Designing a nanobody against a RelE/StbE family toxin

The target was an mRNA interferase toxin of the RelE/StbE family, part of a type II toxin-antitoxin system from Candidatus Collierbacteria. The site lay along its N-terminal strand and the neighbouring helices.

Target sequence: MKITLSSKAERQYKSLGKAVQIITTKRIRDLGNGERIQEKKLSGYKDIFRTRVGDYRLVYKKTSTEVFIVLIGHRREIYRLLKDLF

Starting nanobody: QVQLVESGGGLVQPGGSLRLSCAASGFTSRLKNYAWFRQAPGKEREGVSWLRISDGSITYVDSVKDRFTISRHNANNTVYLQMNMLKPEDTAIYYCAAVSNDGEFILAFLYRYWGQGTQVTVSS

The two are predicted to dock like this:
């Protein structure tokens, strides 16, 4: 699957600590490979999913051919960040 | 474990040609994507060409389309970048990169294995 990032997700990725970046990168590679990961569909949003990366959450839209990374945020902020986008 | 070693860089005049090589060694049978990236002085690293092993797909950044050709020689685990009609703006350190995950991976951070880079300078 093709991987793309929102402008905000790109900035959020660059601001992550190194250890979190490594885990996040592996999770994104697994999504692109079509591997099964632990993910949760977000209620109230069409085709929006999230998965855990330590205390952070990776939020993405997924189709049969593409994964669009919407946000990378701390678990305490992720719902506020989502609300601000929609 | 995978190691990538680039070679073939150098100084060339505008309009000239160079062929870069990326020799892969180690557990190379698992590699699913190869790419060439470049970094010019004071700029961020940018993608140049991508090769997906599973379906043979090839992609180029628009600025090098019809001038550069990526290819792979399976017998010696080597990926090439033939660079023709070189311009001063092609001056950069060129990096070979690879990853074992299959997918359409165009972003540099998705690539796990990187060579040391080879300098290409296009100047009169």
């Amino acid at each position: 699957m093709k991987i793309t990032l929102s402008s905000k997700a790109e900035r959020q990725y660059k601001s992550l600590g190194k250890a979190v970046q490594i885990i996040t990168t592996k999770r994104i590679r697994d999504l692109g490979n079509g591997e099964r990961i632990q993910e949760k569909k977000l209620s109230g949003y069409k085709d929006i999913f999230r998965t855990r990366v330590g205390d952070y959450r990776l939020v993405y839209k997924k189709t049969s051919t593409e994964v669009f990374i919407v946000l990378i945020g701390h678990r305490r902020e992720i719902y506020r960040l989502l609300k601000d986008l929609f | 474990q995978v190691q990538l070693v680039e070679s073939g860089g150098g100084l060339v005049q505008p309009g000239g040609s160079l062929r870069l090589s990326c020799a892969a060694s180690g557990f190379t049978s698992r590699l699913k994507n190869y790419a060439w990236f470049r970094q010019a002085p004071g700029k961020e690293r940018e993608g140049v060409s991508w090769l997906r092993i599973s379906d043979g797909s090839i992609t180029y950044v628009d600025s090098v389309k019809d001038r550069f050709t990526i290819s792979r020689h399976n017998a010696n685990n080597t990926v090439y970048l033939q660079m023709n009609m070189l311009k001063p703006e092609d001056t950069a350190i060129y990096y070979c990169a690879a990853v074992s995950n299959d997918g359409e991976f165009i972003l540099a951070f998705l690539y796990r294995y990187w060579g040391q880079g080879t300098q290409v300078t296009v100047s009169s």

All structures and outcomes here came from a structural model, so they are plausible predictions that no experiment has checked. Numbering is sequential along each chain, without an antibody scheme.

The nanobody engaged the toxin through CDR3. Its Phe105, Phe109 and Leu110 covered a largely hydrophobic patch around target Ile3 and Ile28, while backbone hydrogen bonds tied down the loop. Each variant was built on, and compared with, the best design so far, called the reference.

1. The first variant combined Gly103Ala, Phe105Leu and Leu110His. Gly103 had grazed the toxin, while Phe105 and Leu110 both rested on target Ile3. It was a much poorer predicted binder, with no reliable placement. A smaller side chain and a more polar one probably covered the hydrophobic patch less well.

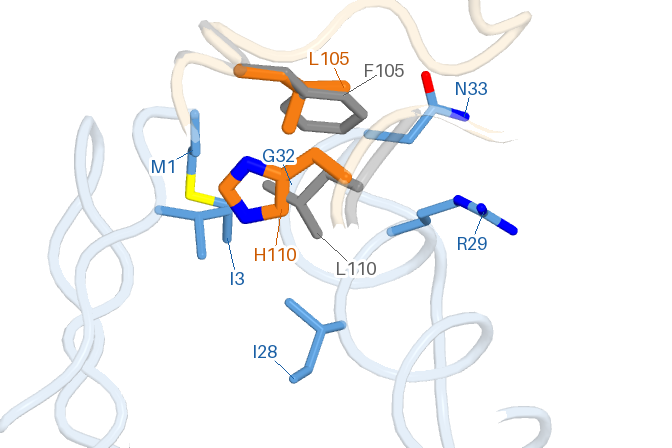
Leu110His and Phe105Leu overlaid on the reference pose near target Ile3, Ile28 and Arg29, with old side chains gray, new ones orange and target residues blue. The close-ups each come from a single predicted structure, whose polar contacts are dashed; a bond that most other predictions lack is treated as absent in the text.

2. Next came Asp102Asn and Tyr111Phe. The backbone of Asp102 had hydrogen-bonded to target Asn33, and Tyr111 had brushed target Arg29. The predicted effect was strongly negative, leaving the binding mode uncertain. Those contacts did not explain why such conservative changes mattered.

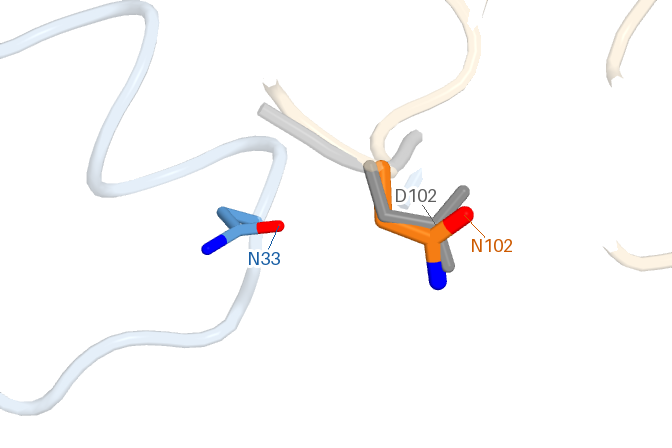
Asp102Asn beside target Asn33.

3. Gly103Thr and Phe105Thr accompanied Phe109Leu. Phe105 had lain against target Ile3, Arg29 and Gly32, and Phe109 among target Leu5, Tyr13, Thr25 and Ile28. The set was predicted to be highly deleterious. No convincing complex emerged, plausibly because two broad packing surfaces shrank together.

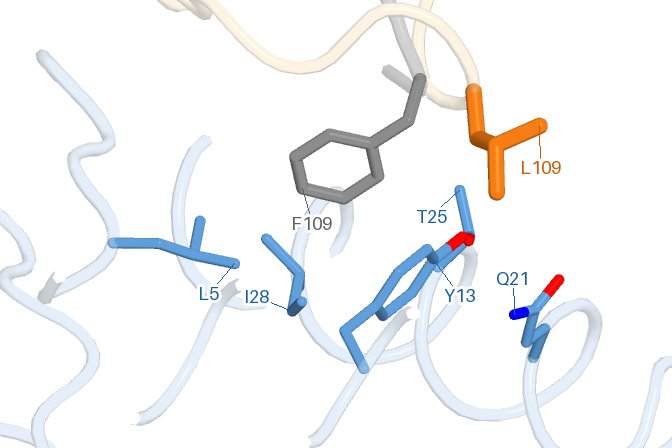
Phe109Leu among target Leu5, Tyr13, Thr25 and Ile28.

4. Ile58Thr changed a CDR2 residue without lasting target contact, and Asn101Tyr one that leaned on target Arg29 and Asn33. This gave a poorer predicted binder. Tyr101 kept the same partners and Thr58 gained none, so the contacts offered no explanation.

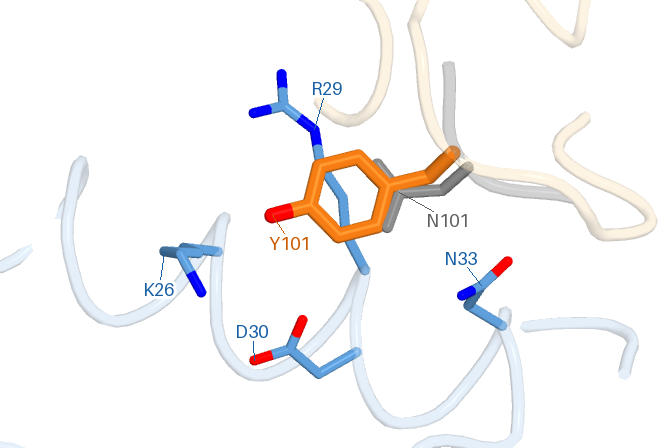
Asn101Tyr near target Arg29 and Asn33.

5. Asn101Pro was paired with Leu110Phe. Asn101 had touched target Arg29 and Asn33, while Leu110 nestled against target Ile3 and Ile28. A large negative effect was predicted, and the nanobody could not be placed reliably. Proline may have distorted the loop, or phenylalanine crowded the patch.

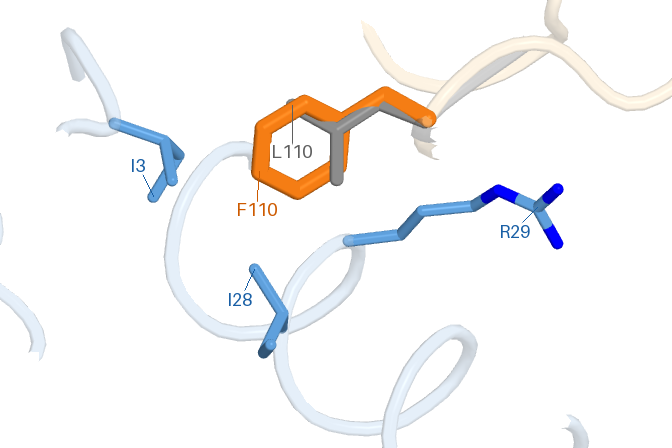
Leu110Phe overlaid on the reference pose, with target Ile3, Ile28 and Arg29.

6. Phe105Asn, Leu110Trp and Tyr111Gln altered three neighbours of target Arg29, the first two also touching target Ile3. The variant was a far poorer predicted binder, lacking a well-defined orientation. Polar asparagine and bulky tryptophan may both have fitted the nonpolar surface badly.

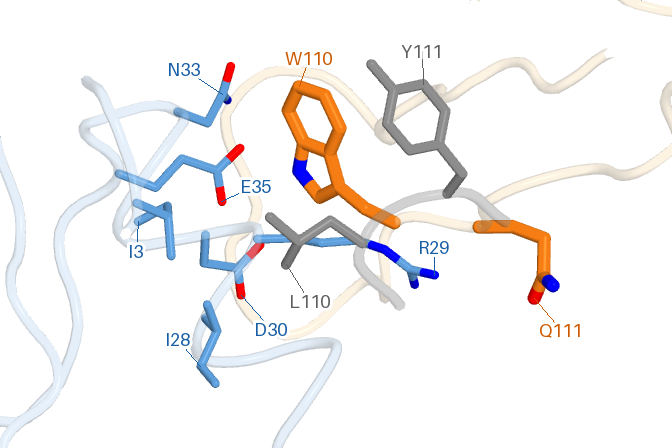
Leu110Trp and Tyr111Gln overlaid on the reference pose near target Ile3, Ile28 and Arg29.

7. Asp102Glu lengthened the residue bonded to target Asn33, and Arg112Val removed a positive charge at the fringe of target Arg29. Together they were predicted to be strongly deleterious. The docking became uncertain, for reasons the contacts did not reveal.

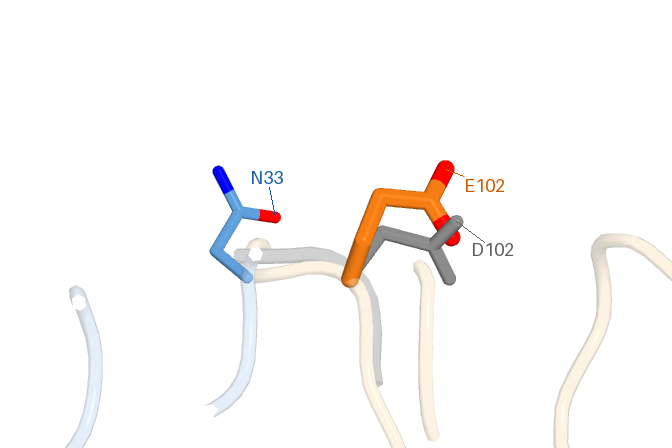
Asp102Glu beside target Asn33.

8. Ile106Met came with Phe109Ile and Leu110Asp. Ile106 had skimmed target Lys2, whereas the other two shared target Ile28. The predicted effect was severely negative, with no dependable interface. Burying aspartate's charge against hydrophobic residues was one likely cost.

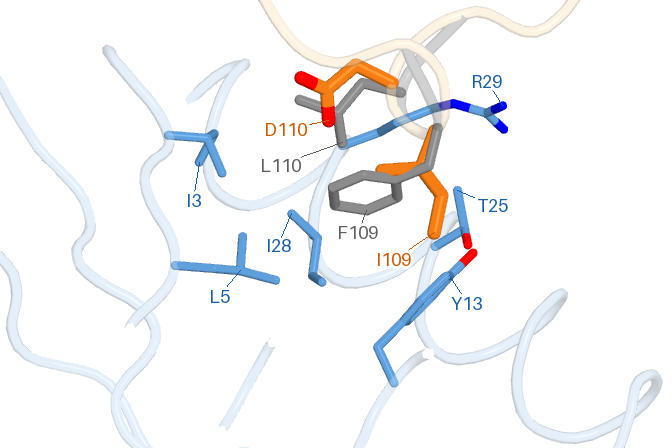
Phe109Ile and Leu110Asp overlaid on the reference pose near target Ile3, Tyr13 and Ile28.

9. Phe109Val and Leu110Ile changed that same pair over target Ile28, while Arg112Met replaced a marginal neighbour of target Arg29. The result was a much poorer predicted binder whose position was unresolved. Both patch residues remained hydrophobic, suggesting that size and shape also mattered.

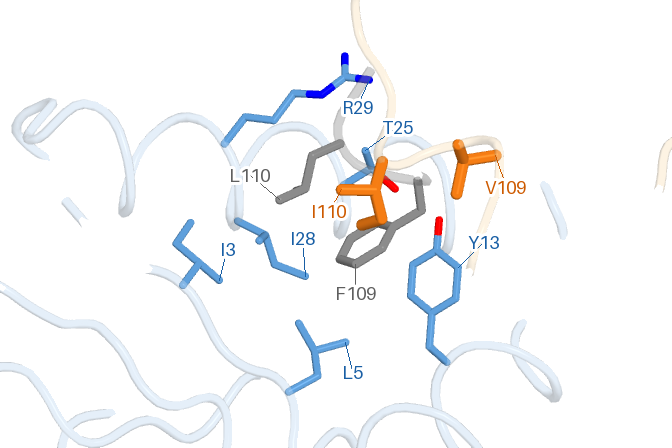
Phe109Val and Leu110Ile facing target Ile3, Leu5, Tyr13 and Ile28.

10. Val99Glu and Gly103Ile involved only light contacts, Val99 with target Arg29 and Gly103 with target Met1 and Gly32. They were predicted to be very deleterious, and no trustworthy complex formed. The loop may have needed glycine's flexibility, although the new charge could also have contributed.

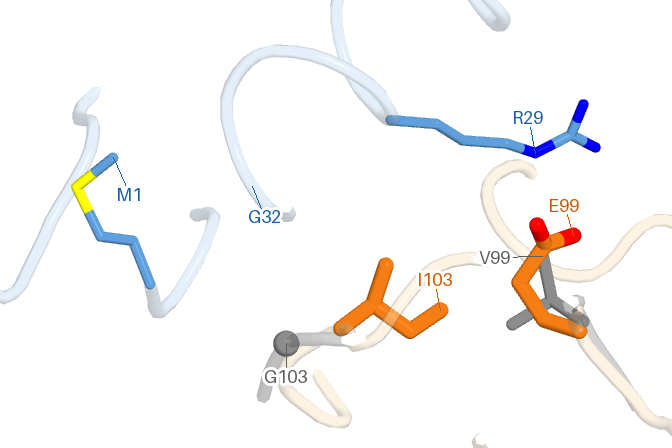
Gly103Ile and Val99Glu overlaid on the reference pose near target Met1, Arg29 and Gly32.

11. Asn101Gln, Leu110Thr and Tyr111Phe surrounded target Arg29, which the old residues had respectively pressed against, hydrogen-bonded through the backbone, and grazed. The predicted effect was strongly negative. No clear arrangement emerged, perhaps because threonine was too short and polar to cover target Ile28.

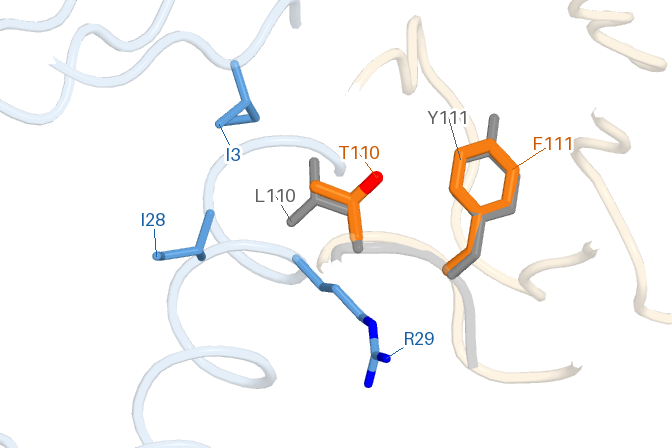
Leu110Thr and Tyr111Phe overlaid on the reference pose near target Ile3, Ile28 and Arg29.

12. Glu104Tyr and Leu107Tyr faced the toxin's strand. Glu104 had paired its backbone with target Met1 and rested on Lys2, while Leu107 scarcely reached target Ile3 and Leu5. This was a far better predicted binder and became the reference. Tyr104 kept those contacts and added backbone pairing with target Ile3. Tyr107 lay against target Thr4, Leu5 and Glu10 and hydrogen-bonded to the Leu5 backbone. Fuller engagement of the strand probably explained the gain, though neither mutation was tested alone.

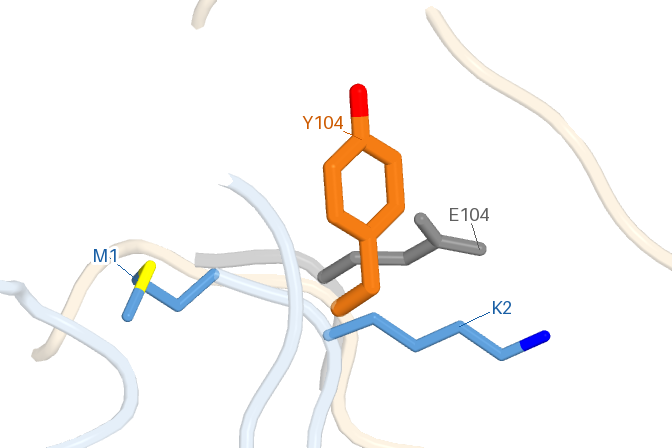
Glu104Tyr alongside target Met1 and Lys2.

13. On this new reference, Asn101Ile changed a contact with target Arg29, while Tyr104Trp and Tyr107Val replaced both tyrosines along the strand. The combination was predicted to be highly deleterious, leaving no credible binding mode. Valine presumably could not replace the reach or hydroxyl group of Tyr107.

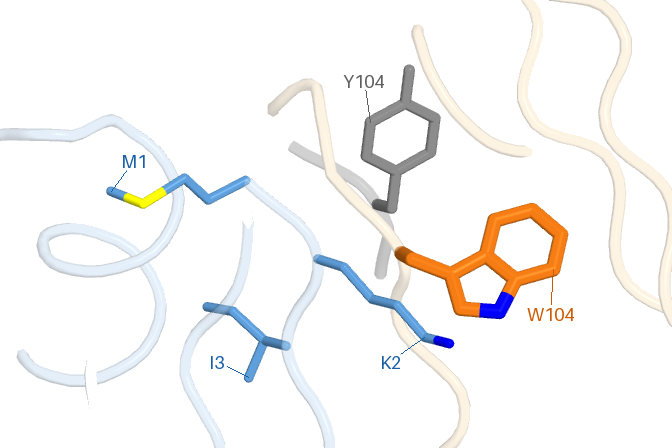
Tyr104Trp alongside target Met1, Lys2 and Ile3.

14. Tyr104Phe removed a hydroxyl near target Lys2, and Phe109Tyr added one to the ring touching target Leu5, Tyr13 and Ile28. The predicted effect was negative. Phe104 preserved the strand contacts, but Tyr109 exchanged target Ile28 for Glu10. Its hydroxyl may have drawn the ring away from the hydrophobic patch.

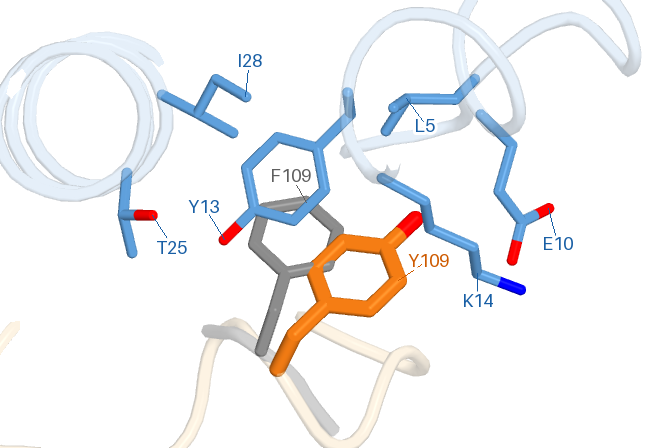
Phe109Tyr among target Leu5, Glu10, Tyr13 and Ile28.

15. Tyr104Trp was joined by Leu110Ile and Arg112Lys. Tyr104 had paired with the strand, Leu110 had covered target Ile3 and Ile28, and Arg112 had brushed target Arg29. A much poorer predicted binder resulted. Trp104 and Lys112 retained their partners, but Ile110 lost target Ile3, and binder Asp102 lost its backbone pairing with target Asn33. Altered side-chain shapes may have shifted the loop.

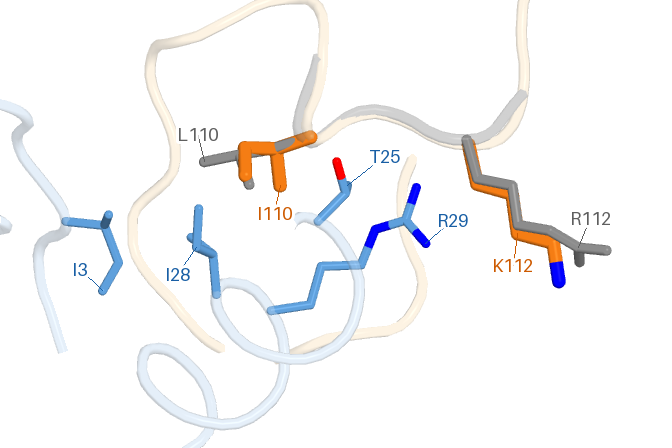
Leu110Ile and Arg112Lys near target Ile3, Ile28 and Arg29.

16. Asp102Lys reversed a charge beside target Asn33, while Tyr107Met and Phe109Ala replaced two rings touching target Leu5. These were predicted to be severely deleterious, and the complex was poorly defined. Losing so much aromatic packing was a likely cause.

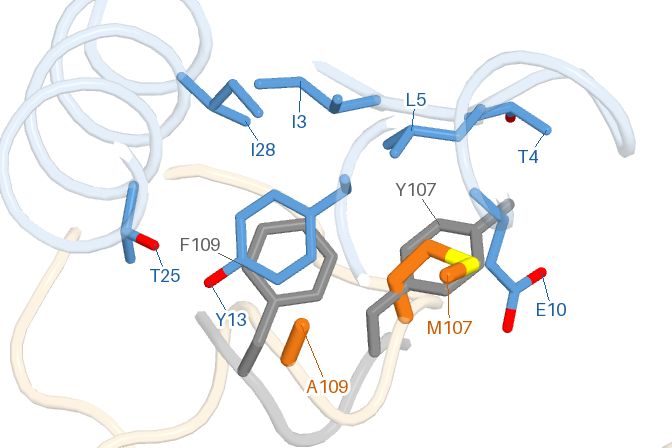
Tyr107Met and Phe109Ala near target Thr4, Leu5, Glu10 and Tyr13.

17. Val99Asp, Gly103Gln and Tyr107His followed. Val99 had rested on target Arg29, Gly103 had skirted target Met1 and Gly32, and Tyr107 had spanned target Thr4, Leu5 and Glu10. The predicted effect was large and negative, without a reliable fit. Histidine may have fallen short of the strand, and glycine's replacement again coincided with an acid at 99, so their effects remained entangled.

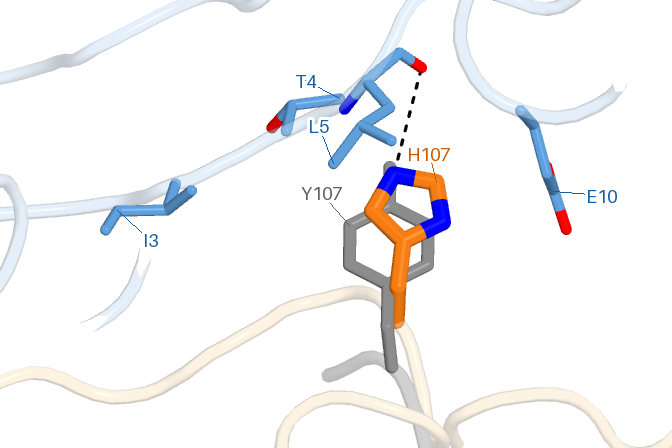
Tyr107His beside target Thr4, Leu5 and Glu10.

18. Val99Leu, Asn101Tyr and Arg112Glu converged on target Arg29, which Val99 and Asn101 had contacted and Arg112 had only grazed. The variant was predicted to be beneficial and became the reference. All three new side chains lay against that arginine, and Tyr101 also reached target Asn33, although binder Leu110 lost target Ile3. Closer packing and a complementary charge probably helped. Asn101Tyr had also appeared in a poorer variant, so the credit belonged to the combination.

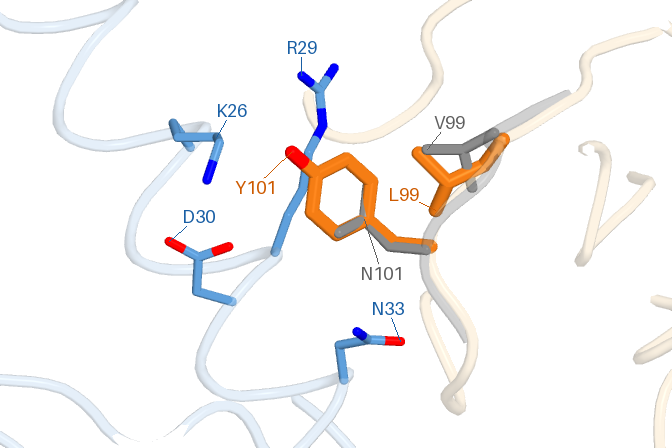
Asn101Tyr and Val99Leu near target Arg29 and Asn33.

That last variant was the best overall, a far better predicted binder than the start. It carried Val99Leu, Asn101Tyr, Glu104Tyr, Leu107Tyr and Arg112Glu. Its confidently modelled interface also included a salt bridge from framework Glu44 to target Lys14.

Final nanobody: QVQLVESGGGLVQPGGSLRLSCAASGFTSRLKNYAWFRQAPGKEREGVSWLRISDGSITYVDSVKDRFTISRHNANNTVYLQMNMLKPEDTAIYYCAALSYDGYFIYAFLYEYWGQGTQVTVSS

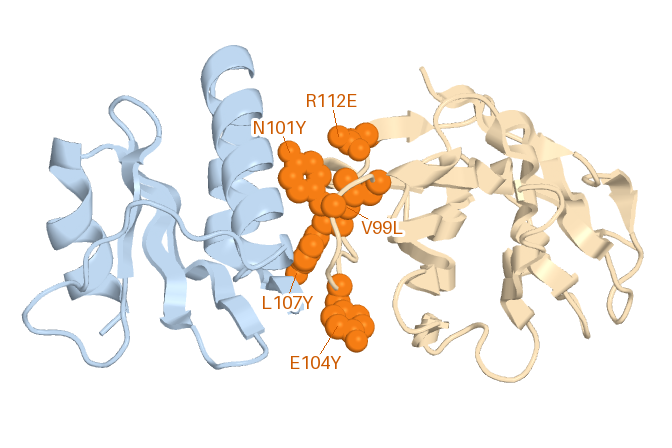
The final complex, with the target pale blue, the binder pale orange and side chains differing from the start as orange spheres.

What did this target want? The predictions favored a CDR3 with Phe105, Phe109 and Leu110 on the hydrophobic patch, and backbone bonds from binder positions 102 and 104 to target Asn33, Met1 and Ile3. Along the strand they favored tyrosines at 104 and 107, and around target Arg29 the combination of aliphatic Leu99, aromatic Tyr101 and acidic Glu112.

They disfavored variants that shrank the rings at 105, 107 or 109, added polarity at the patch, or replaced Leu110, even with isoleucine. Variants changing Asp102 or Gly103 also fared badly. Because mutations always came in groups, these preferences were firmer for combinations than for any single residue.